The site on this RelE/ParE family toxin, from a type II toxin-antitoxin system of Flavobacteriaceae, posed a mixed chemical problem. Its helices and strands presented aliphatic side chains alongside lysines and acidic residues, so a binder had to cover nonpolar surface while accommodating charges of both signs. The binder was a 124-residue nanobody. All structures and changes in binding described here were computed, and none was checked by experiment.

Target sequence: MSNYRISIEEDAKFDIAEGYDWYSKISEKVSDSFLVQIKKTIEYLEQDPFLFQLIYKNYRQVPVKKFPFVIIYKVETQSVKIYRVFPTKMDPSSKFKILRN

Starting nanobody: EVQLVESGGGVVQPGRSLRLSCAASGFTISRSNMHWVRQAPGKGLEWIGNIRRRGTTKYNPSLKSLVTISRDDSTNTLYLQMNSLRAEDTAIYYCAKRSIESFLLSDPDYLDYWGKGTLVTVSS

Computed backbone of the complex, before any changes:
């Protein structure tokens, strides 16, 4: 079947926690919805990680529904590594600079 | 390393009150949704309630009038206040949390970090 193993890198865990903290200051409902939308996005990646845009080298990005964030990931043999979760308004040059490292 | 250590259990008489503590280390308790769960002898796990990051609490409806969950962010400690204790409240009491990774990759109801528990015995 086409399920990929998902791993979430430490920087991505931090990015998600920061977004969750930010939205929780608004309401618990909004912050919970943020996590749910990230979970749904990861579920799409588990099924078919190649449908989304290549952005730099082998990094891909996928938008998170309802929230101004993208998930930055790579596809490896039977696995997907989630590297970052960035605000959509981040300048592309800044994203590429961070991903180079 | 995430560690959760419960304390405050012991033998209490029916009708009395007891406060349990859960000392947390390796993470900031105010940035997590924290849970209390108990297991009576020979029974399954029973969720007691939680406290969320903003301090909002939710309780198992069957226990709602008997328990209060609170925390002290300065000591990184979670509390469970139990009132009007009955023999059926005899159980091992655990504090627990779910990581963001576990939520994102697993069953959303699964708790993946647990303390070793503290025994409360309600008997005369």
């Amino acid at each position: 079947m086409s399920n990929y193993r998902i791993s979430i890198e430490e920087d991505a865990k931090f990015d998600i926690a920061e977004g969750y903290d930010w939205y929780s200051k608004i309401s618990e409902k909004v912050s919970d919805s943020f996590l749910v939308q990230i979970k749904k996005t990861i579920e799409y990646l588990e099924q078919d990680p190649f449908l989304f845009q290549l952005i730099y080298k082998n990094y891909r990005q996928v938008p998170v529904k309802k929230f101004p964030f993208v998930i930055i990931y790579k596809v490896e043999t039977q696995s997907v590594k989630i590297y970052r979760v960035f605000p959509t308004k981040m300048d592309p040059s800044s994203k590429f600079k961070i991903l180079r490292n | 390393e995430v560690q959760l250590v419960e304390s405050g259990g012991g033998v209490v008489q029916p009708g009395r009150s007891l406060r349990l503590s859960c000392a947390a280390s390796g993470f900031t308790i105010s940035r997590s949704n924290m849970h209390w769960v108990r297991q009576a002898p020979g029974k399954g796990l029973e969720w007691i309630g939680n406290i969320r990051r903003r301090g909002t609490t939710k309780y198992n409806p069957s226990l709602k009038s008997l328990v209060t969950i609170s925390r002290d962010d300065s000591t990184n400690t979670l509390y469970l206040q139990m009132n009007s204790l009955r023999a059926e409240d005899t159980a091992i009491y655990y504090c627990a949390k779910r990581s963001i990774e576990s939520f994102l990759l697993s069953d959303p109801d699964y708790l993946d970090y647990w303390g070793k528990g503290t025994l409360v015995t309600v008997s005369s």

Numbering runs sequentially along each chain and follows no antibody scheme. In the starting model, the binder's CDR2 loop faced target Y20, D21, S24, E28 and D32. Its CDR3 loop lay against target I6, I8, I16, A17, L35, I38 and I42, and also met target K13 and K39. Each trial modified the best design so far, called the working design, and was compared with it.

## Trial 1: Neighbouring leucines

The takeaway for L104I+L105Y was that predicted binding deteriorated sharply. In CDR3, L104 had nestled among target I8, I16, I38, K39 and I42, while L105 rested on target I6 and I8. The variant could not be placed reliably on the target. Branching nearer the backbone at 104 or a bulky phenol at 105 may have spoiled the fit, and neither was kept.

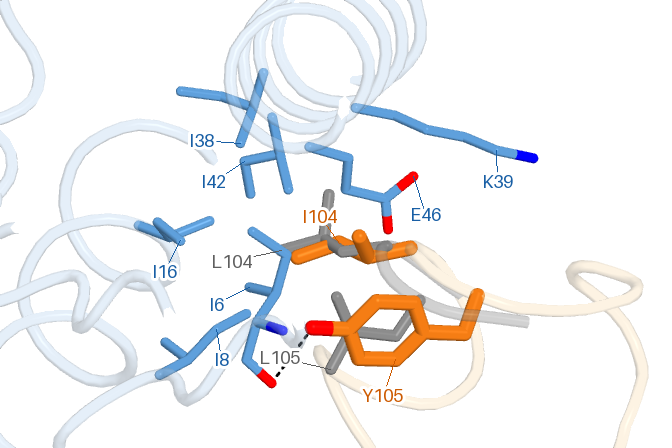
L104I+L105Y near target I6, I8, I16, I38 and I42, with old side chains in gray, new ones in orange and target residues in blue. These views use one predicted model apiece and draw its polar contacts as dashes; the text counts only contacts that most of the models share.

## Trial 2: Changes across CDR2 and CDR3

Calculations indicated that T56V+E101D+F103Y+L104Y strongly disfavored complex formation, so the working design stood. Binder T56 had hydrogen-bonded to target E28, E101 had formed a salt bridge with target K13, and F103 and L104 had covered nonpolar surface. No dependable pose emerged. Valine lacks the hydroxyl, aspartate has a shorter reach, and the tyrosines add polar bulk, so any of them could have contributed.

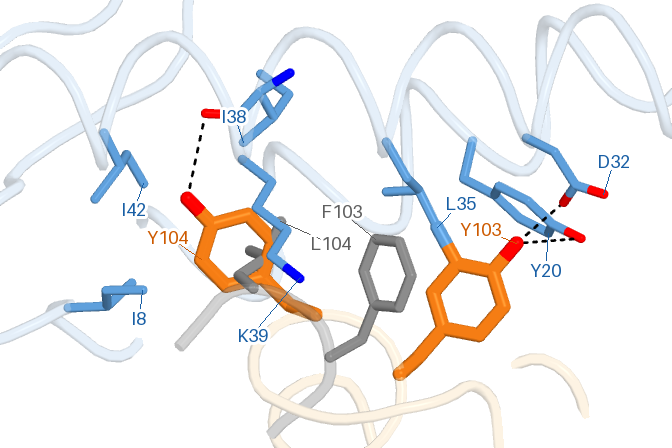
L104Y+F103Y with target I8, Y20, L35, I38, K39 and I42.

## Trial 3: Rings at 56 and 105

Here T56Y+L105F greatly lowered predicted binding and was set aside. Binder T56 had bonded to target E28 and L105 had touched target I6 and I8, but the new contacts were too uncertain to read. The rings may have been too large for these positions, although their separate effects remained unknown.

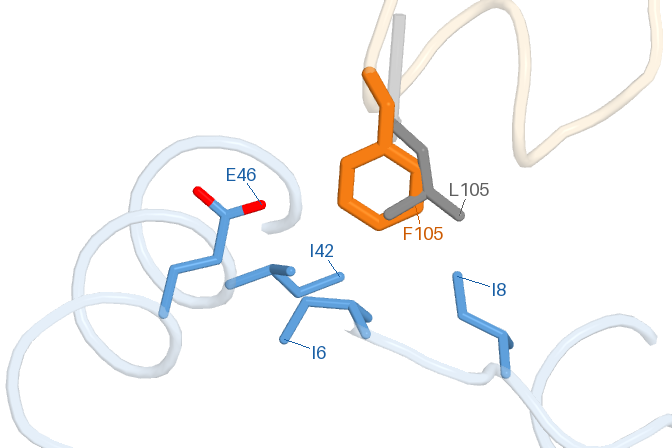
L105F beside target I6, I8, I42 and E46.

## Trial 4: Phenylalanine at 53

With R53F, predicted binding went down, and arginine was retained. This CDR2 residue had lain against target Y20 and D21 and formed a salt bridge with D21. The variant had no trustworthy pose. Phenylalanine offers a packing surface but cannot pair with a carboxylate, which suggested that the charge mattered here.

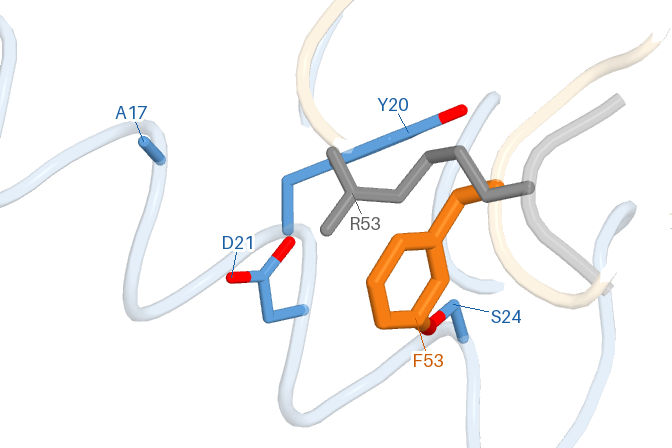
R53F with target A17, Y20, D21 and S24.

## Trial 5: Positions 53 and 104

For R53V+L104Y, the computed verdict was much weaker binding, and the pair was dropped. Valine removed the charge that had paired with target D21, while tyrosine replaced the leucine seated among the target's isoleucines. No clear binding arrangement was found. Both the polar and nonpolar parts of the interface may have suffered.

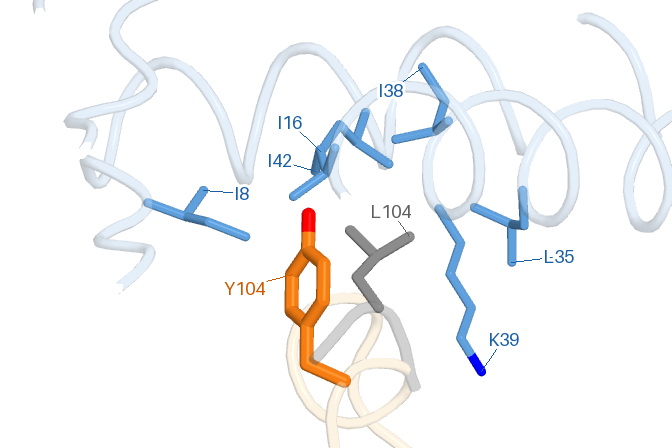
L104Y among target I8, I16, L35, I38, K39 and I42.

## Trial 6: All three loops

T28S+N33S+G55R+E101D was calculated to disfavor the complex and was not adopted. Binder T28 and G55 had made no lasting contact, and N33 had only grazed target Y20. The variant's placement was uncertain. Shortening E101 might have strained its salt bridge with target K13, but the other substitutions could equally have altered loop shape.

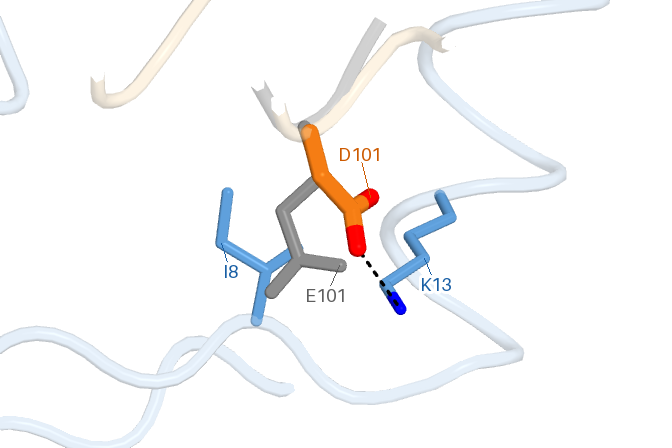
E101D near target I8 and K13.

## Trial 7: Aspartate at 33

Here N33D raised predicted binding and entered the working design. This CDR1 residue only brushed target Y20, both before and after. The gains lay elsewhere: binder R31 formed a salt bridge with target E18, R53 reached target S24, and F103 met target V36. The new carboxylate may have helped arrange the binder's basic side chains, but its own target contact did not explain the result.

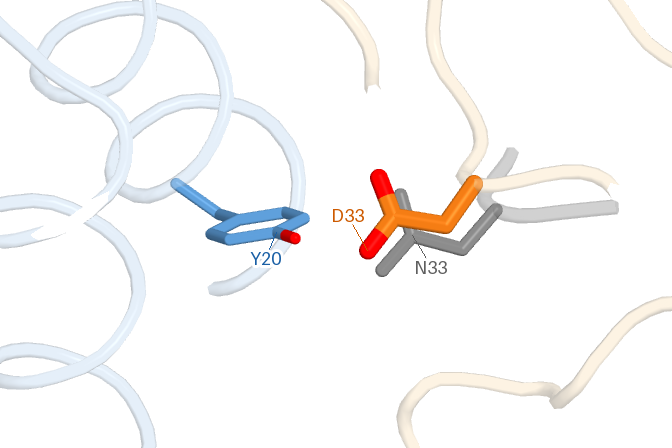
N33D beside target Y20.

## Trial 8: Along CDR3

Predicted binding went up with I100L+S102A+F103I+L111F, and all four substitutions were carried forward. Whereas I100 had rested on target A17, L100 also reached K13, I16 and L35. Binder I103 kept the backbone hydrogen bond to target K39 but gave up the ring's packing against L35 and V36. Positions 102 and 111 remained without steady contact.

The binder also lost R31's salt bridge to target E18 and the packing of R53 and R54 against target S24. Leucine branches farther from the backbone than isoleucine, and its broader fit plausibly outweighed these losses, though it was not tested alone.

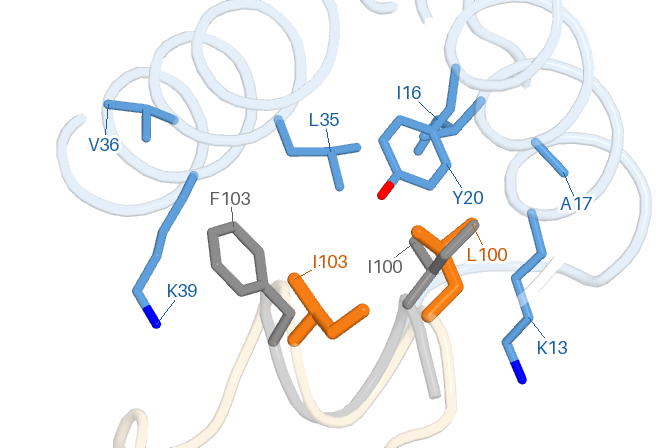
I100L+F103I with target K13, I16, A17, L35, V36 and K39.

## Trial 9: Glycine at 106

The upshot of S106G was that modelled binding deteriorated, so serine stayed. Both residues hydrogen-bonded to target K39 through the backbone, leaving the difference unexplained by contacts. Glycine permits more backbone conformations, which may have made CDR3 costlier to order on binding.

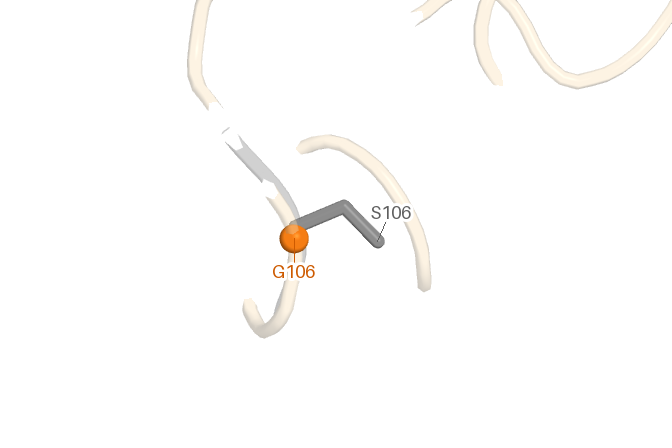
S106G, with no target residue close enough to be drawn.

## Trial 10: Adjacent arginines

According to the calculations, R52V+R53S strongly disfavored association, and the working design was unchanged. Binder R52 had leaned on target E28 and paired with D32, while R53 had paired with target D21. No reliable pose remained. Short, neutral side chains probably lacked both the reach and the charge for this acidic surface.

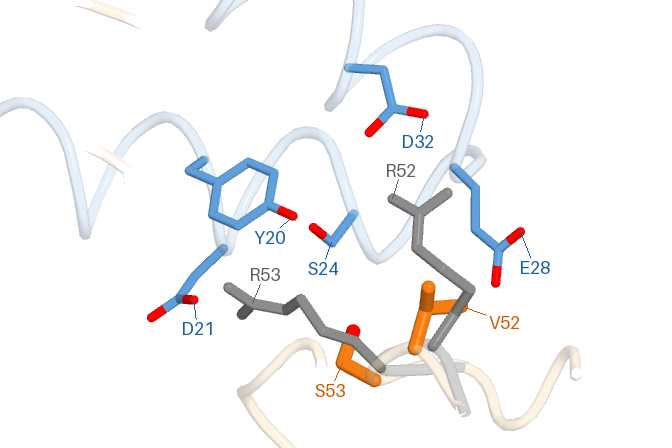
R52V+R53S laid onto the earlier design's pose, with target Y20, D21, S24, E28 and D32.

## Trial 11: Charges in CDR3

Here L100D+E101K lowered predicted binding steeply and was discarded. The variant could not be positioned with confidence, but the old contacts suggested two causes. Aspartate at 100 would bring a charge against target I16, A17 and L35, where shedding its water would be costly. Lysine at 101 would turn an attraction to target K13 into repulsion.

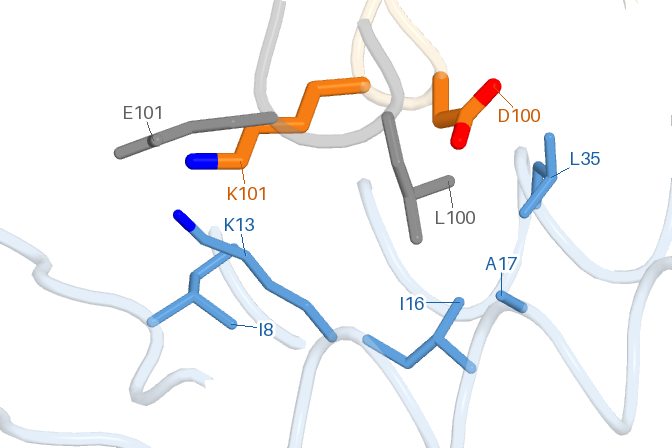
L100D+E101K laid onto the earlier design's pose, with target I8, K13, I16, A17 and L35.

## Trial 12: A pair in CDR1

What happened with I29F+R31K was that predicted binding went up, and both joined the working design. Binder R31 had by then formed a salt bridge with target D21; K31 preserved it and also packed against that residue. Position 29 made no steady target contact in either form, and binder R54 lost a contact with target S27. The shorter lysine may have fitted better, or phenylalanine may have supported the loop from within.

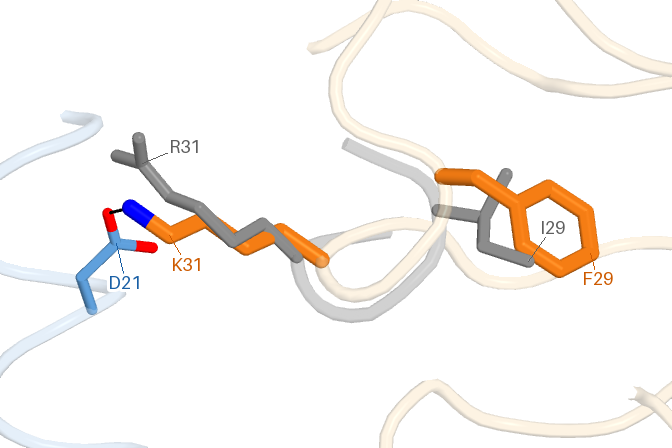
I29F+R31K with target D21.

## Trial 13: Tyrosine at 52

The takeaway for R52Y was that predicted binding held about steady. Tyrosine still lay against target E28 and replaced the salt bridge to D32 with a hydrogen bond and packing. Binder D33 gained a hydrogen bond to target Y20, while R54 and T56 gained packing against target K25 and E28, respectively.

In exchange, binder K31 lost its hold on target D21, and R54 lost its bond to the backbone of target S24. These changes apparently balanced out, and the working design kept R52.

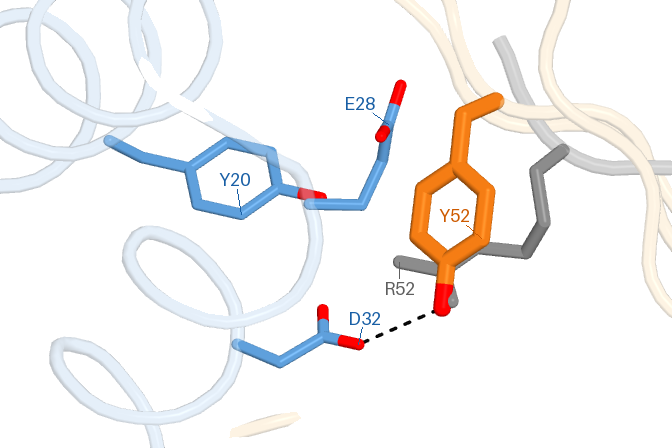
R52Y beside target Y20, E28 and D32.

## Trial 14: Changes across CDR1 and CDR3

Calculations indicated that K31G+E101F+I103F+S106R made complex formation far less favorable, and none was retained. The substitutions removed the charges that had paired with target D21 and K13 and changed both residues whose backbones bonded to target K39. No convincing pose was obtained. The lost salt bridges were plausible causes, whereas phenylalanine at 103 had been accommodated earlier.

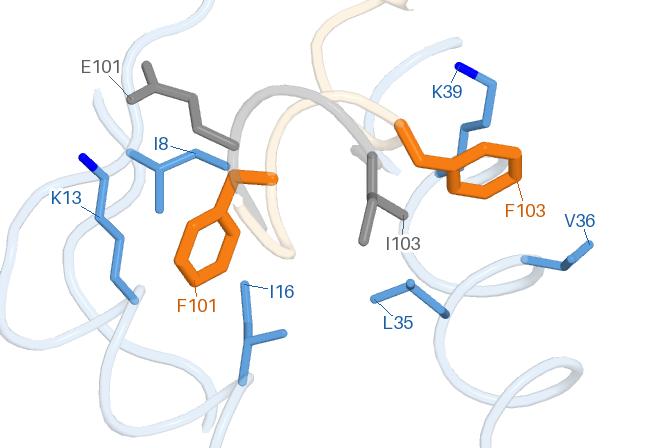
I103F+E101F with target I8, K13, I16, L35, V36 and K39.

## Trial 15: Positions 31, 54, 100 and 109

Here K31S+R54G+L100I+D109L greatly lowered computed binding and was left behind. S31 touched target D21 without a salt bridge, G54 lost the bond to the backbone of target S24, and I100 kept target I16 and A17 but lost K13 and L35. Position 109 had no steady contact before or after.

Binder I103 and S106 also lost their backbone bonds to target K39, and L104 lost contact with target I16. Losses at unchanged residues suggested that CDR3 had shifted, though no single substitution could be blamed.

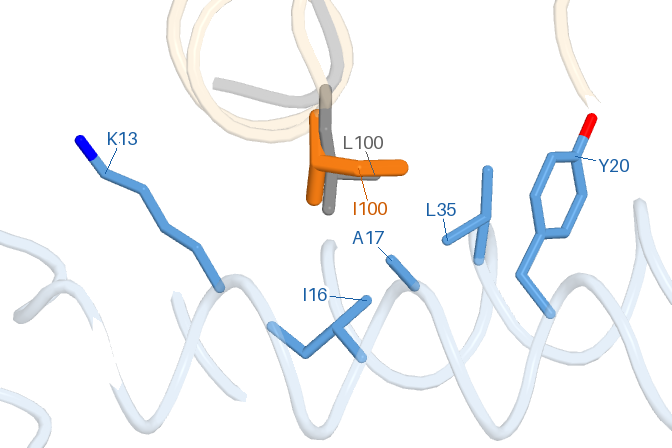
L100I near target K13, I16, A17, Y20 and L35.

## Trial 16: Positions 33 and 53

With D33T+R53Y, predicted binding went far down, so the working design stood. T33 lost the faint contact with target Y20. Y53 packed against target S24 and E28 and hydrogen-bonded to the S24 backbone, giving up arginine's contact with Y20 and salt bridge to D21. This fitted a need for positive charge at 53, although removing D33 may also have contributed.

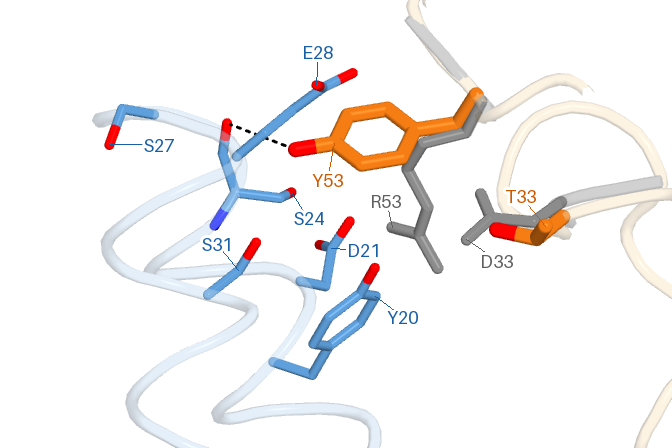
D33T+R53Y with target Y20, D21, S24 and E28.

## Trial 17: Asparagines in CDR2

For R52N+R54N, the prediction was a large deterioration in binding, and both arginines stayed. R52 had paired with target D32, and R54 had bonded to the backbone of target S24. The variant's pose was unresolved. Asparagine can form hydrogen bonds but may have been too short here, since the longer, equally neutral tyrosine had been tolerated at 52.

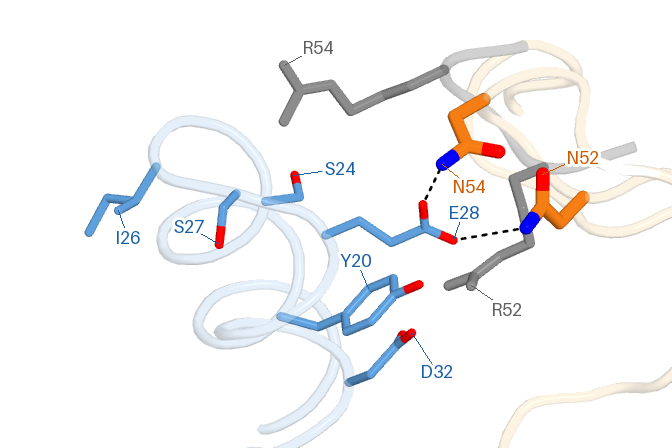
R52N+R54N with target Y20, S24, E28 and D32.

## Trial 18: Histidine at 104

L104H was calculated to disfavor the complex strongly and was rejected. Leucine had been surrounded by target I8, I16, I38, K39 and I42, whereas histidine gave no credible pose. This substitution isolated position 104, previously changed only in combinations. A flat, polar ring probably matched that largely aliphatic pocket in neither shape nor chemistry.

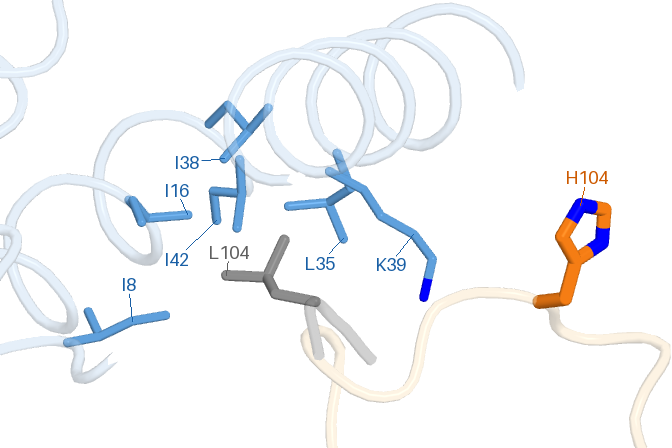
L104H laid onto the earlier design's pose, among target I8, I16, L35, I38, K39 and I42.

## Trial 19: Histidine at 31

Here K31H lowered predicted binding by a wide margin, and lysine was kept. Histidine still packed against target D21, but a hydrogen bond replaced the salt bridge. Because histidine is mostly uncharged near neutral pH, the result suggested that positive charge, shared by lysine and the earlier arginine, mattered more than contact alone.

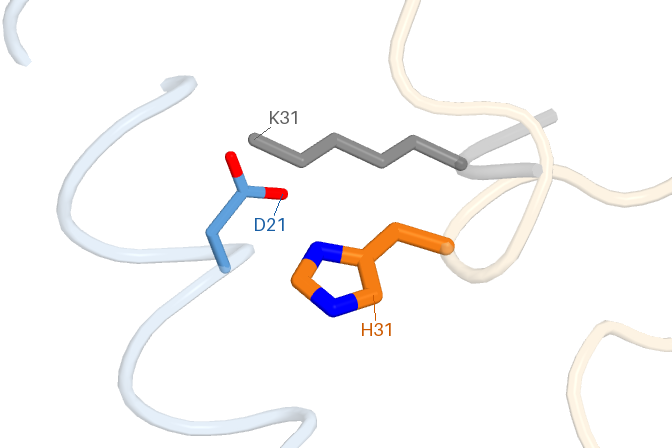
K31H beside target D21.

## The resulting design

The best design overall came from trial 12 and carried I29F+R31K+N33D+I100L+S102A+F103I+L111F. It was predicted to bind far better than the starting nanobody, with moderate confidence in the modelled interface.

Final nanobody: EVQLVESGGGVVQPGRSLRLSCAASGFTFSKSDMHWVRQAPGKGLEWIGNIRRRGTTKYNPSLKSLVTISRDDSTNTLYLQMNSLRAEDTAIYYCAKRSLEAILLSDPDYFDYWGKGTLVTVSS

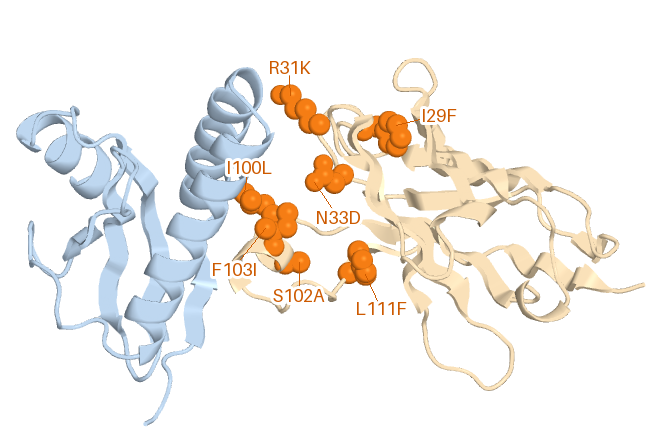
The whole final complex, with the target in pale blue, the binder in pale orange and side chains that differ from the start as orange spheres.

## What this target wants from a binder

On the nonpolar surface, the predictions favored leucines at binder positions 100, 104 and 105. The evidence was clearest for L104, since the others changed only in combinations. Around them, the favored design kept E101 paired with target K13 and the backbones of 103 and 106 bonded to target K39, with serine preferred to glycine at 106.

On the acidic surface, the predictions favored long, positive side chains: binder K31 and R53 facing target D21, and R52 facing target D32, where tyrosine served about equally well. Binder R54 and T56 supplied hydrogen bonds to target S24 and E28, though neither was tested alone. Aspartate was preferred to asparagine at 33 despite scarcely meeting the target.

The predictions argued against replacing the positive charge at 31 or 53 and against a polar ring at 104. With less certainty, because the substitutions came in groups, they also argued against shortening the CDR2 arginines, placing a charge at 100, reversing the charge at 101, or putting aromatic bulk at 105.